# Mutating a nanobody against an HPt domain-containing protein

The target was an HPt domain-containing protein from unclassified Desulfobacteraceae.

Target sequence: MNLRKLSKNLGLEEEEYLELFELFVESSMEDLNKLWFAIDIASTEKVARIAHSLKGASLNLGLNEFEEIAKAIAKTARNGQLEKTAQLAKTLQEKLDNAVGC

Starting nanobody, numbered sequentially rather than by an antibody scheme: QVQLVESGGGLVQAGGSLRLSCAASGIIFSEYYMAWYRQDPGKQRALVARIFTQGLTVYDDSVKGRFTISRDNAKNTVHLQMNSLKPEDTAVYYCNAMRYPLSGDYWGQGTQVTVSS

Structure prediction before any mutation:
């Protein structure tokens, strides 16, 4: 993650951006848990709603990788491709875990 | 008291197969997502495969097409069929059980898989 570039693009101090990013990671981990449950019960509507929220939050912080994964989760769920949706959820989890390590 | 007990690990030649088993007790097994994780020395545990309560599965890219996770709710067991084994598959494999929205998850003690070239 390029903290200096991301914070500058939003007109924020690096510390201010980091606070928002930490809230994003926490909220996204909670949403990921809900996403796994929604996939398990095959609720494409709940999957799409959770993915839409993740997409919006990612966009607001300029986090393009997270935004693209969230968009793909929503698309595959709407198409009834829940196995692919689950694989994308695993990818999202891996990226969130790596982001905590930053 | 929850117990997850792994078995079926061991030493095998590259290209060979192993079948890992995990027997669960002390949980309502049909309500749990079951998974296999692996751990390399000095690293975090990494997801290898997960099977959901309705039978949906997720695999790490490195094992797709070679490993198959399955569950038997009548016997409270989860299995990992490991085919076309490679030296890179050498690790300690752990059984994992998780249920949303419970806090925390359960782990077995691990079983060693060693693949020689």
């Amino acid at each position: 993650m390029n903290l200096r570039k991301l914070s500058k693009n939003l007109g924020l101090e690096e510390e201010e951006y980091l606070e928002l990013f930490e809230l994003f990671v926490e909220s996204s981990m909670e949403d990921l848990n809900k996403l796994w449950f929604a996939i398990d019960i095959a609720s494409t509507e709940k999957v799409a709603r959770i993915a839409h929220s993740l997409k919006g939050a990612s966009l607001n912080l300029g986090l393009n990788e997270f935004e693209e994964i969230a968009k793909a989760i929503a698309k595959t769920a709407r198409n009834g491709q829940l196995e692919k949706t689950a694989q994308l959820a695993k990818t999202l989890q891996e990226k969130l875990d790596n982001a905590v390590g930053c | 008291q929850v117990q997850l007990v792994e078995s079926g690990g061991g030493l095998v030649q590259a290209g060979g197969s192993l079948r890992l088993s995990c027997a669960a007790s002390g949980i309502i097994f049909s309500e749990y997502y079951m998974a296999w994780y692996r751990q390399d020395p000095g690293k975090q545990r990494a997801l290898v495969a997960r099977i959901f309560t309705q039978g949906l599965t997720v695999y790490d890219d490195s094992v797709k097409g070679r490993f198959t996770i399955s569950r038997d709710n009548a016997k409270n067991t989860v299995h990992l069929q490991m085919n076309s084994l490679k030296p890179e598959d050498t690790a300690v494999y752990y059984c994992n059980a998780m249920r949303y929205p419970l806090s925390g998850d359960y782990w077995g003690q691990g079983t060693q898989v060693t693949v020689s070239s």

All structures and binding effects here were predicted, so they are plausible guesses rather than measurements.

## Candidate 1: T57I

T57I, in the binder's CDR2 loop, decreased predicted affinity relative to the starting design. Isoleucine replaced a small polar side chain with a hydrophobic one, but neither design could be placed reliably on the target, so contacts could not explain the result.

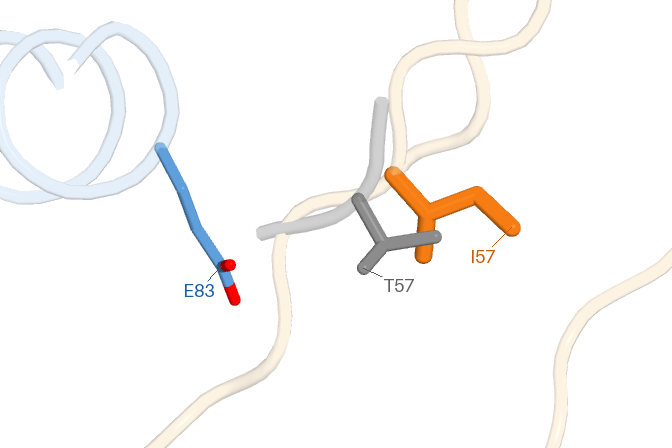
T57I near target Glu83, with the old side chain in gray, the new one in orange and target residues in blue. In every panel, a dashed line is a polar contact in that particular model; the discussion ignores those that don't recur across predictions.

## Candidate 2: L56Y

L56Y, also in CDR2, was inferior to the start by the score. The binding geometry remained uncertain with an aromatic ring in place of leucine, and the starting design stayed the current lead.

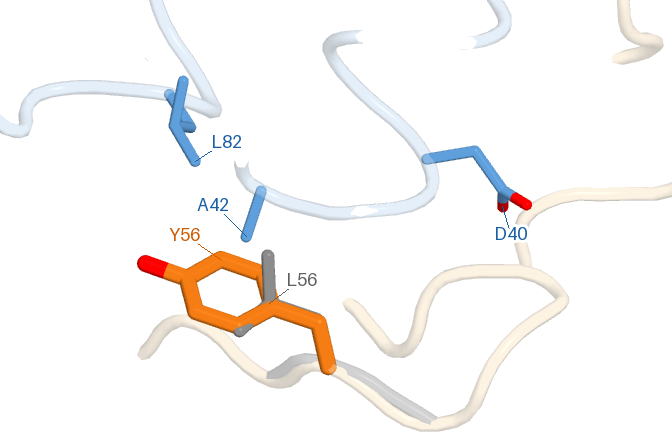
L56Y near target Asp40, Ala42 and Leu82, with the old binder laid onto the new pose.

## Candidate 3: R99S

R99S, in CDR3, was predicted to stabilize the complex and was carried forward. The nanobody now had a credible position on the target, although its Ser99 made no consistent contact. The benefit may therefore have come from removing a long, charged arginine that hindered the loop's fit.

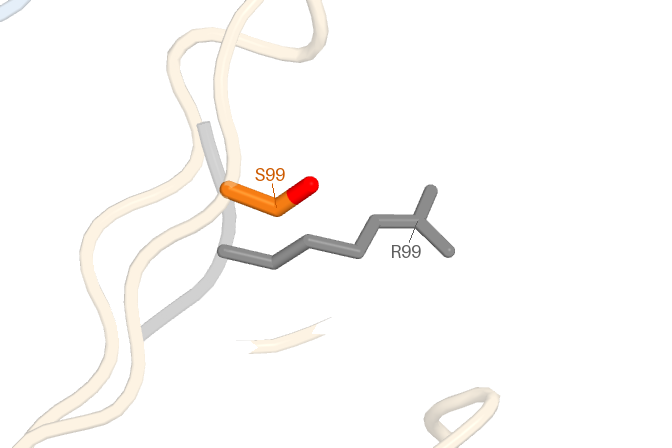
R99S, with no target residue close enough to be drawn.

## Candidate 4: F52Y

With F52Y in CDR2, predicted affinity decreased sharply from that of the current lead. Phe52 had rested against target Trp36, Ile39, Asp40 and Ala86, whereas the tyrosine variant had no reliable placement. This largely hydrophobic patch probably offered little room for an added hydroxyl.

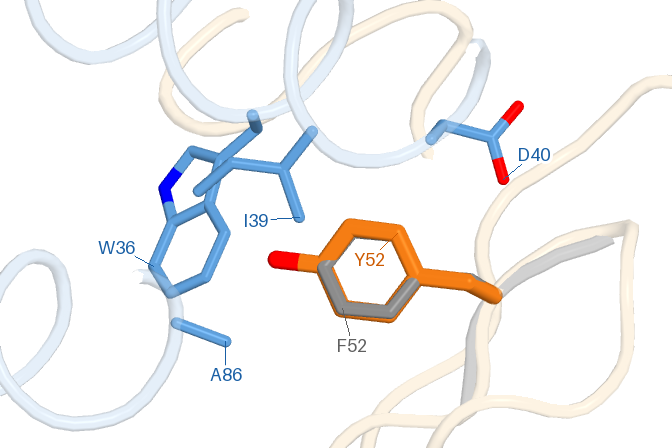
F52Y laid onto the earlier pose, beside target Trp36, Ile39, Asp40 and Ala86.

## Candidate 5: Y100T

The CDR3 mutation Y100T was predicted to destabilize the complex. Tyr100 had lain against target Lys34 and Phe37, and with threonine the pose became uncertain. A short, branched side chain presumably could not cover the same surface.

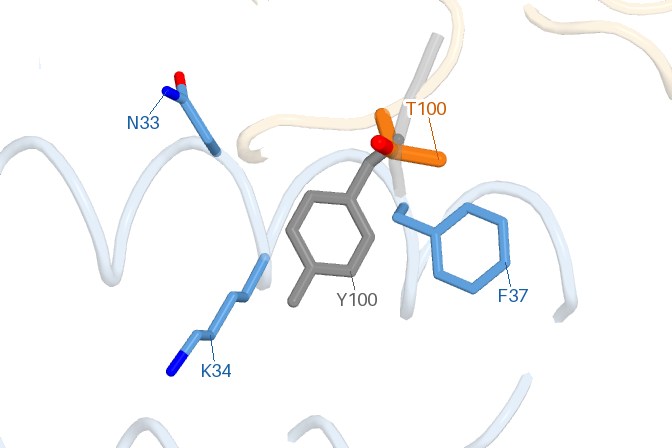
Y100T laid onto the earlier pose, near target Asn33, Lys34 and Phe37.

## Candidate 6: Y100W

Y100W left predicted affinity essentially unchanged and was not kept. Tryptophan retained the contact with target Phe37 but not Lys34, and binder Gln44 lost its contact with target Asp97. The larger ring may have compensated for these losses.

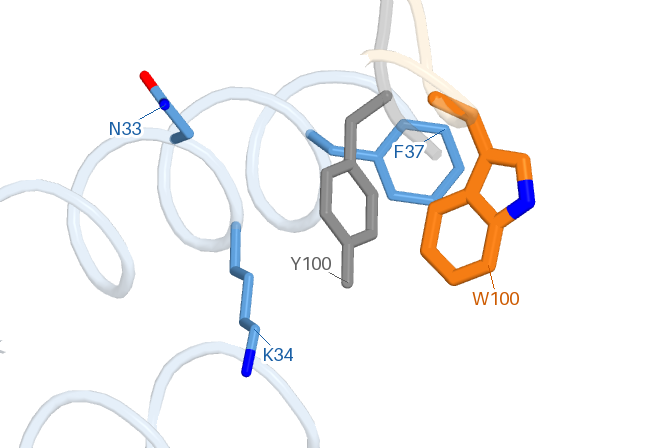
Y100W near target Asn33, Lys34 and Phe37.

## Candidate 7: Y100F

Y100F was far inferior by the score. Removing only the hydroxyl from the ring that had met target Lys34 and Phe37 left no dependable pose. Since tryptophan was tolerated, the position may prefer a ring bearing a polar group, though the contacts at this stage did not show why.

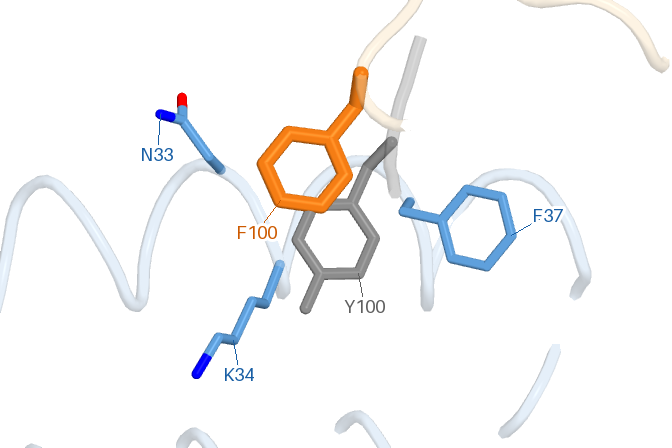
Y100F near target Asn33, Lys34 and Phe37.

## Candidate 8: Y33K

Y33K, in CDR1, was predicted to destabilize the complex severely. Binder Tyr33 had touched target Trp36, Phe37 and Asp40 and hydrogen-bonded to the Phe37 backbone. With lysine the placement became unreliable, perhaps because a charge suited the two aromatic neighbours poorly, even with Asp40 nearby.

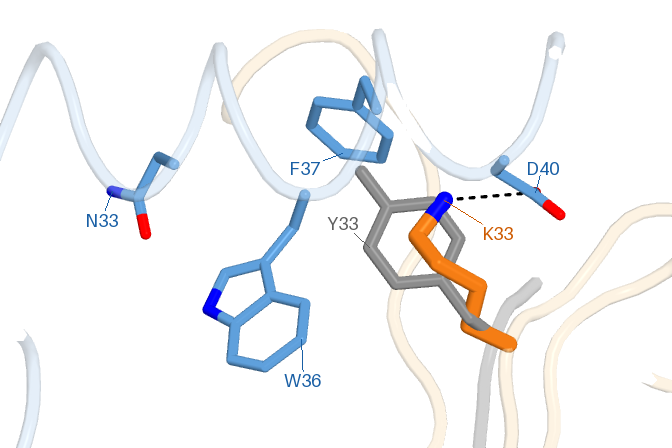
Y33K beside target Asn33, Trp36, Phe37 and Asp40.

## Candidate 9: L56R

L56R greatly decreased predicted affinity. In the current lead, Leu56 sat against target Leu82 and Glu83. Arginine might in principle pair with that glutamate, but no trustworthy pose emerged, suggesting that leucine's compact hydrophobic fit mattered more.

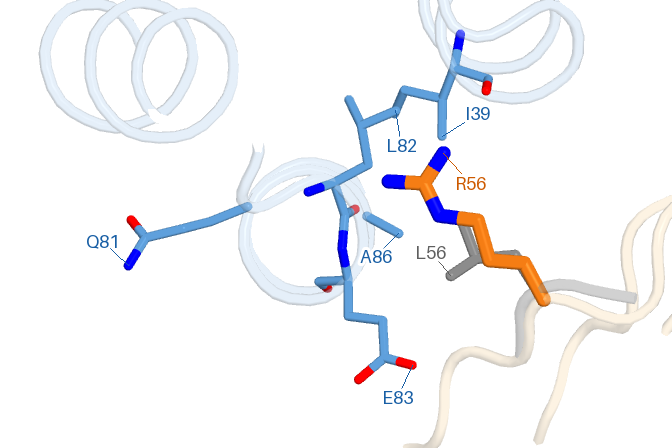
L56R laid onto the earlier pose, near target Ile39, Leu82, Glu83 and Ala86.

## Candidate 10: F52R

By the score, F52R was far inferior to the current lead. It replaced the ring facing target Trp36, Ile39, Asp40 and Ala86 with a flexible, charged chain, and the geometry became uncertain. Together with F52Y, this pointed to a need for a nonpolar side chain here.

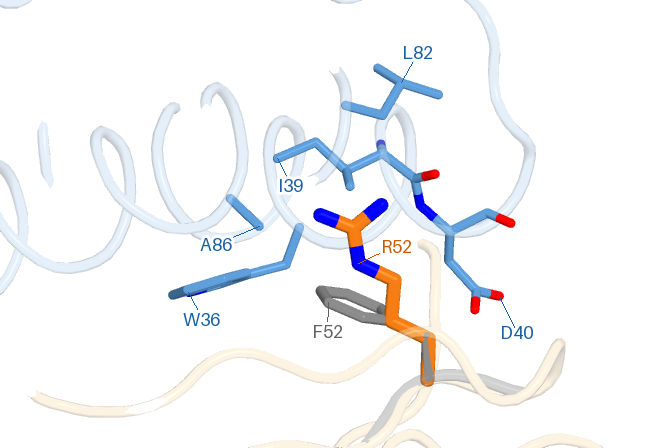
F52R laid onto the earlier pose, beside target Trp36, Ile39, Asp40 and Ala86.

## Candidate 11: R50Y

Predicted affinity decreased steeply with R50Y in CDR2. Arg50 had leaned on target Trp36, while the variant could not be positioned with confidence. Arginine can lie favorably against an aromatic ring, and the stiffer, uncharged tyrosine may have been unable to reproduce that fit.

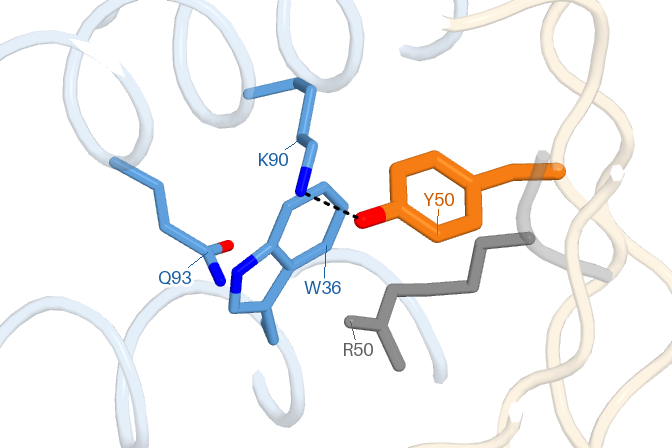
R50Y near target Trp36, Lys90 and Gln93.

## Candidate 12: L56Y

L56Y, this time on the R99S background, was predicted to destabilize the complex greatly. Leucine's packing against target Leu82 and Glu83 gave way to an uncertain pose. Tyrosine and arginine are both larger and more polar than leucine, so either property could explain the losses here.

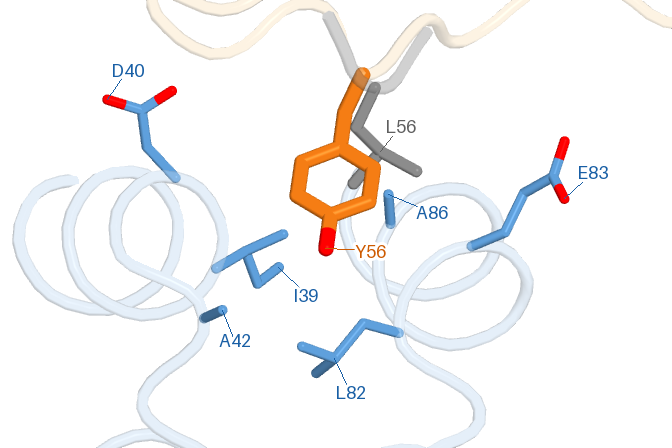
L56Y near target Ile39, Asp40, Leu82 and Glu83.

## Candidate 13: T53H

T53H, in CDR2, was far inferior by the score. Thr53 had packed against target Asp40 and hydrogen-bonded to it through both backbone and side chain. Histidine gave no reliable pose, plausibly because its bulky ring disrupted this close arrangement.

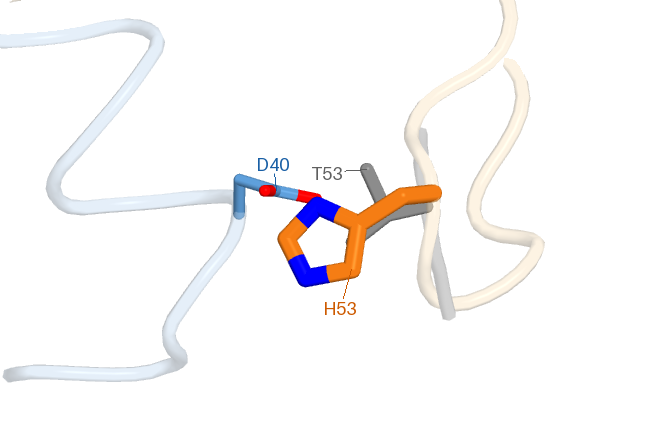
T53H beside target Asp40.

## Candidate 14: Q54N

Q54N, in CDR2, increased predicted affinity and joined R99S in the current lead. Asparagine kept glutamine's hydrogen bond to the backbone of target Asp40 but no longer packed against that residue, and binder Gln44 lost contact with target Asp97. Those losses did not explain the gain, though a shorter amide may make the same bond at a smaller cost in flexibility.

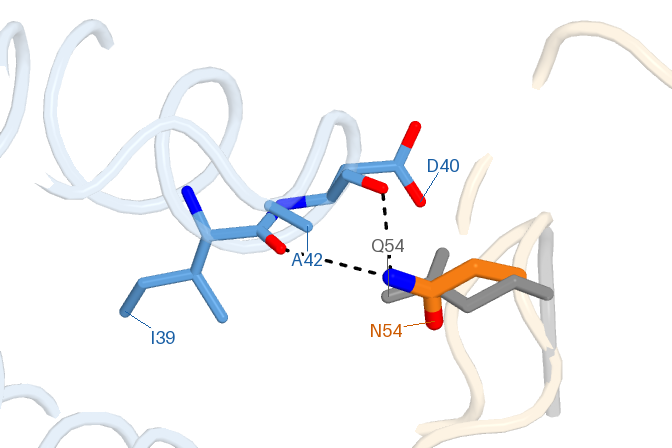
Q54N near target Ile39, Asp40 and Ala42.

## Candidate 15: Y100F

Y100F, now with Q54N present, decreased predicted affinity. In the current lead, Tyr100 hydrogen-bonded to target Glu30 and packed against Glu30, Asn33, Lys34 and Phe37. Phenylalanine kept only Lys34 and Phe37, suggesting that the hydroxyl helped position the ring in this background.

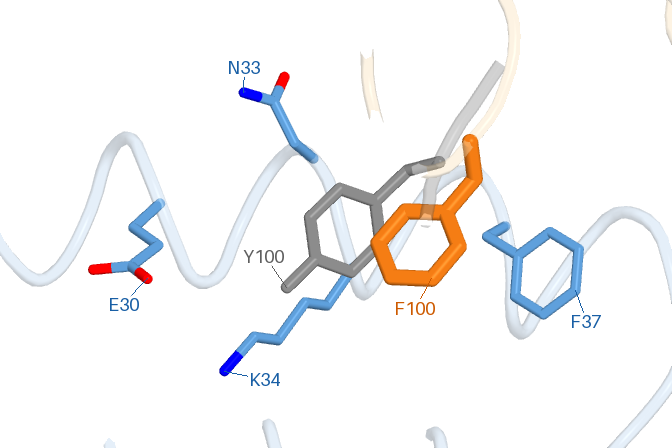
Y100F near target Glu30, Asn33, Lys34 and Phe37.

## Candidate 16: Y33L

Y33L was superior by the score and was kept. Leucine touched target Trp36, Phe37 and Asp40, just as tyrosine had. Meanwhile, binder Val58 gained contact with target Trp36, and binder Met98 traded target Asn33 for Trp36 and Phe37. A smaller side chain that, unlike lysine, was hydrophobic may have let the binder settle more closely around these rings.

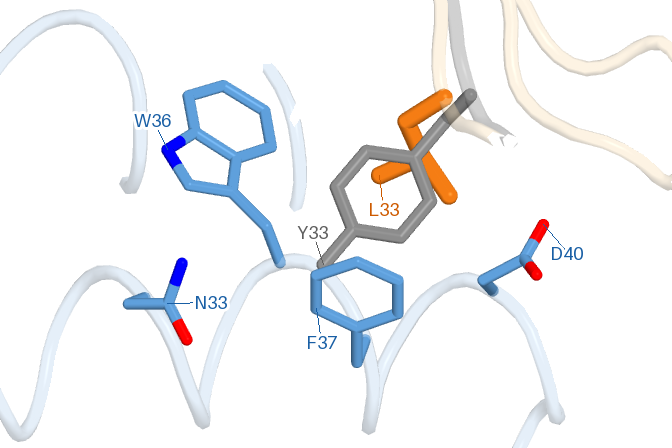
Y33L beside target Asn33, Trp36, Phe37 and Asp40.

## The resulting design: Y33L, Q54N and R99S

The best design combined these three mutations. It was far superior to the start by the score, and its interface was predicted with moderate confidence.

Final sequence: QVQLVESGGGLVQAGGSLRLSCAASGIIFSEYLMAWYRQDPGKQRALVARIFTNGLTVYDDSVKGRFTISRDNAKNTVHLQMNSLKPEDTAVYYCNAMSYPLSGDYWGQGTQVTVSS

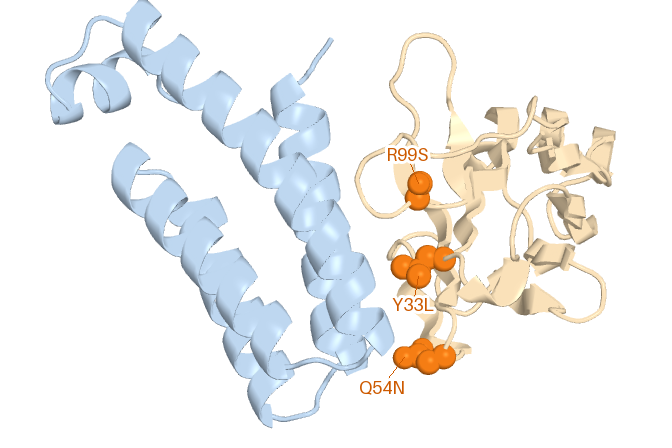
The whole final complex, with the target in pale blue, the binder in pale orange and side chains that differ from the start as orange spheres.

## What this target wants from a binder

The predictions favored close packing around the target's helical Trp36 and Phe37, supplied by binder Leu33, Arg50, Phe52, Val58 and Met98. They also favored small polar residues, Thr53 and Asn54, hydrogen-bonding to target Asp40, and a compact Leu56 against target Leu82 and Glu83. In CDR3, position 100 did best with tyrosine or tryptophan, and position 99 preferred serine to arginine.

Other modelled contacts went untested by mutation. Binder Tyr37 and Tyr59 hydrogen-bonded to target Gln93 and Gln87 respectively, binder Leu47 met target Trp36 and Lys90, and binder Asp60 formed a salt bridge with that lysine while lying near the target's like-charged Glu94.

The predictions argued against positive charges at binder positions 33, 52 and 56, new rings at 50, 53 and 56, and threonine at 100. Even one hydroxyl mattered: they favored leaving it off Phe52 and keeping it on Tyr100.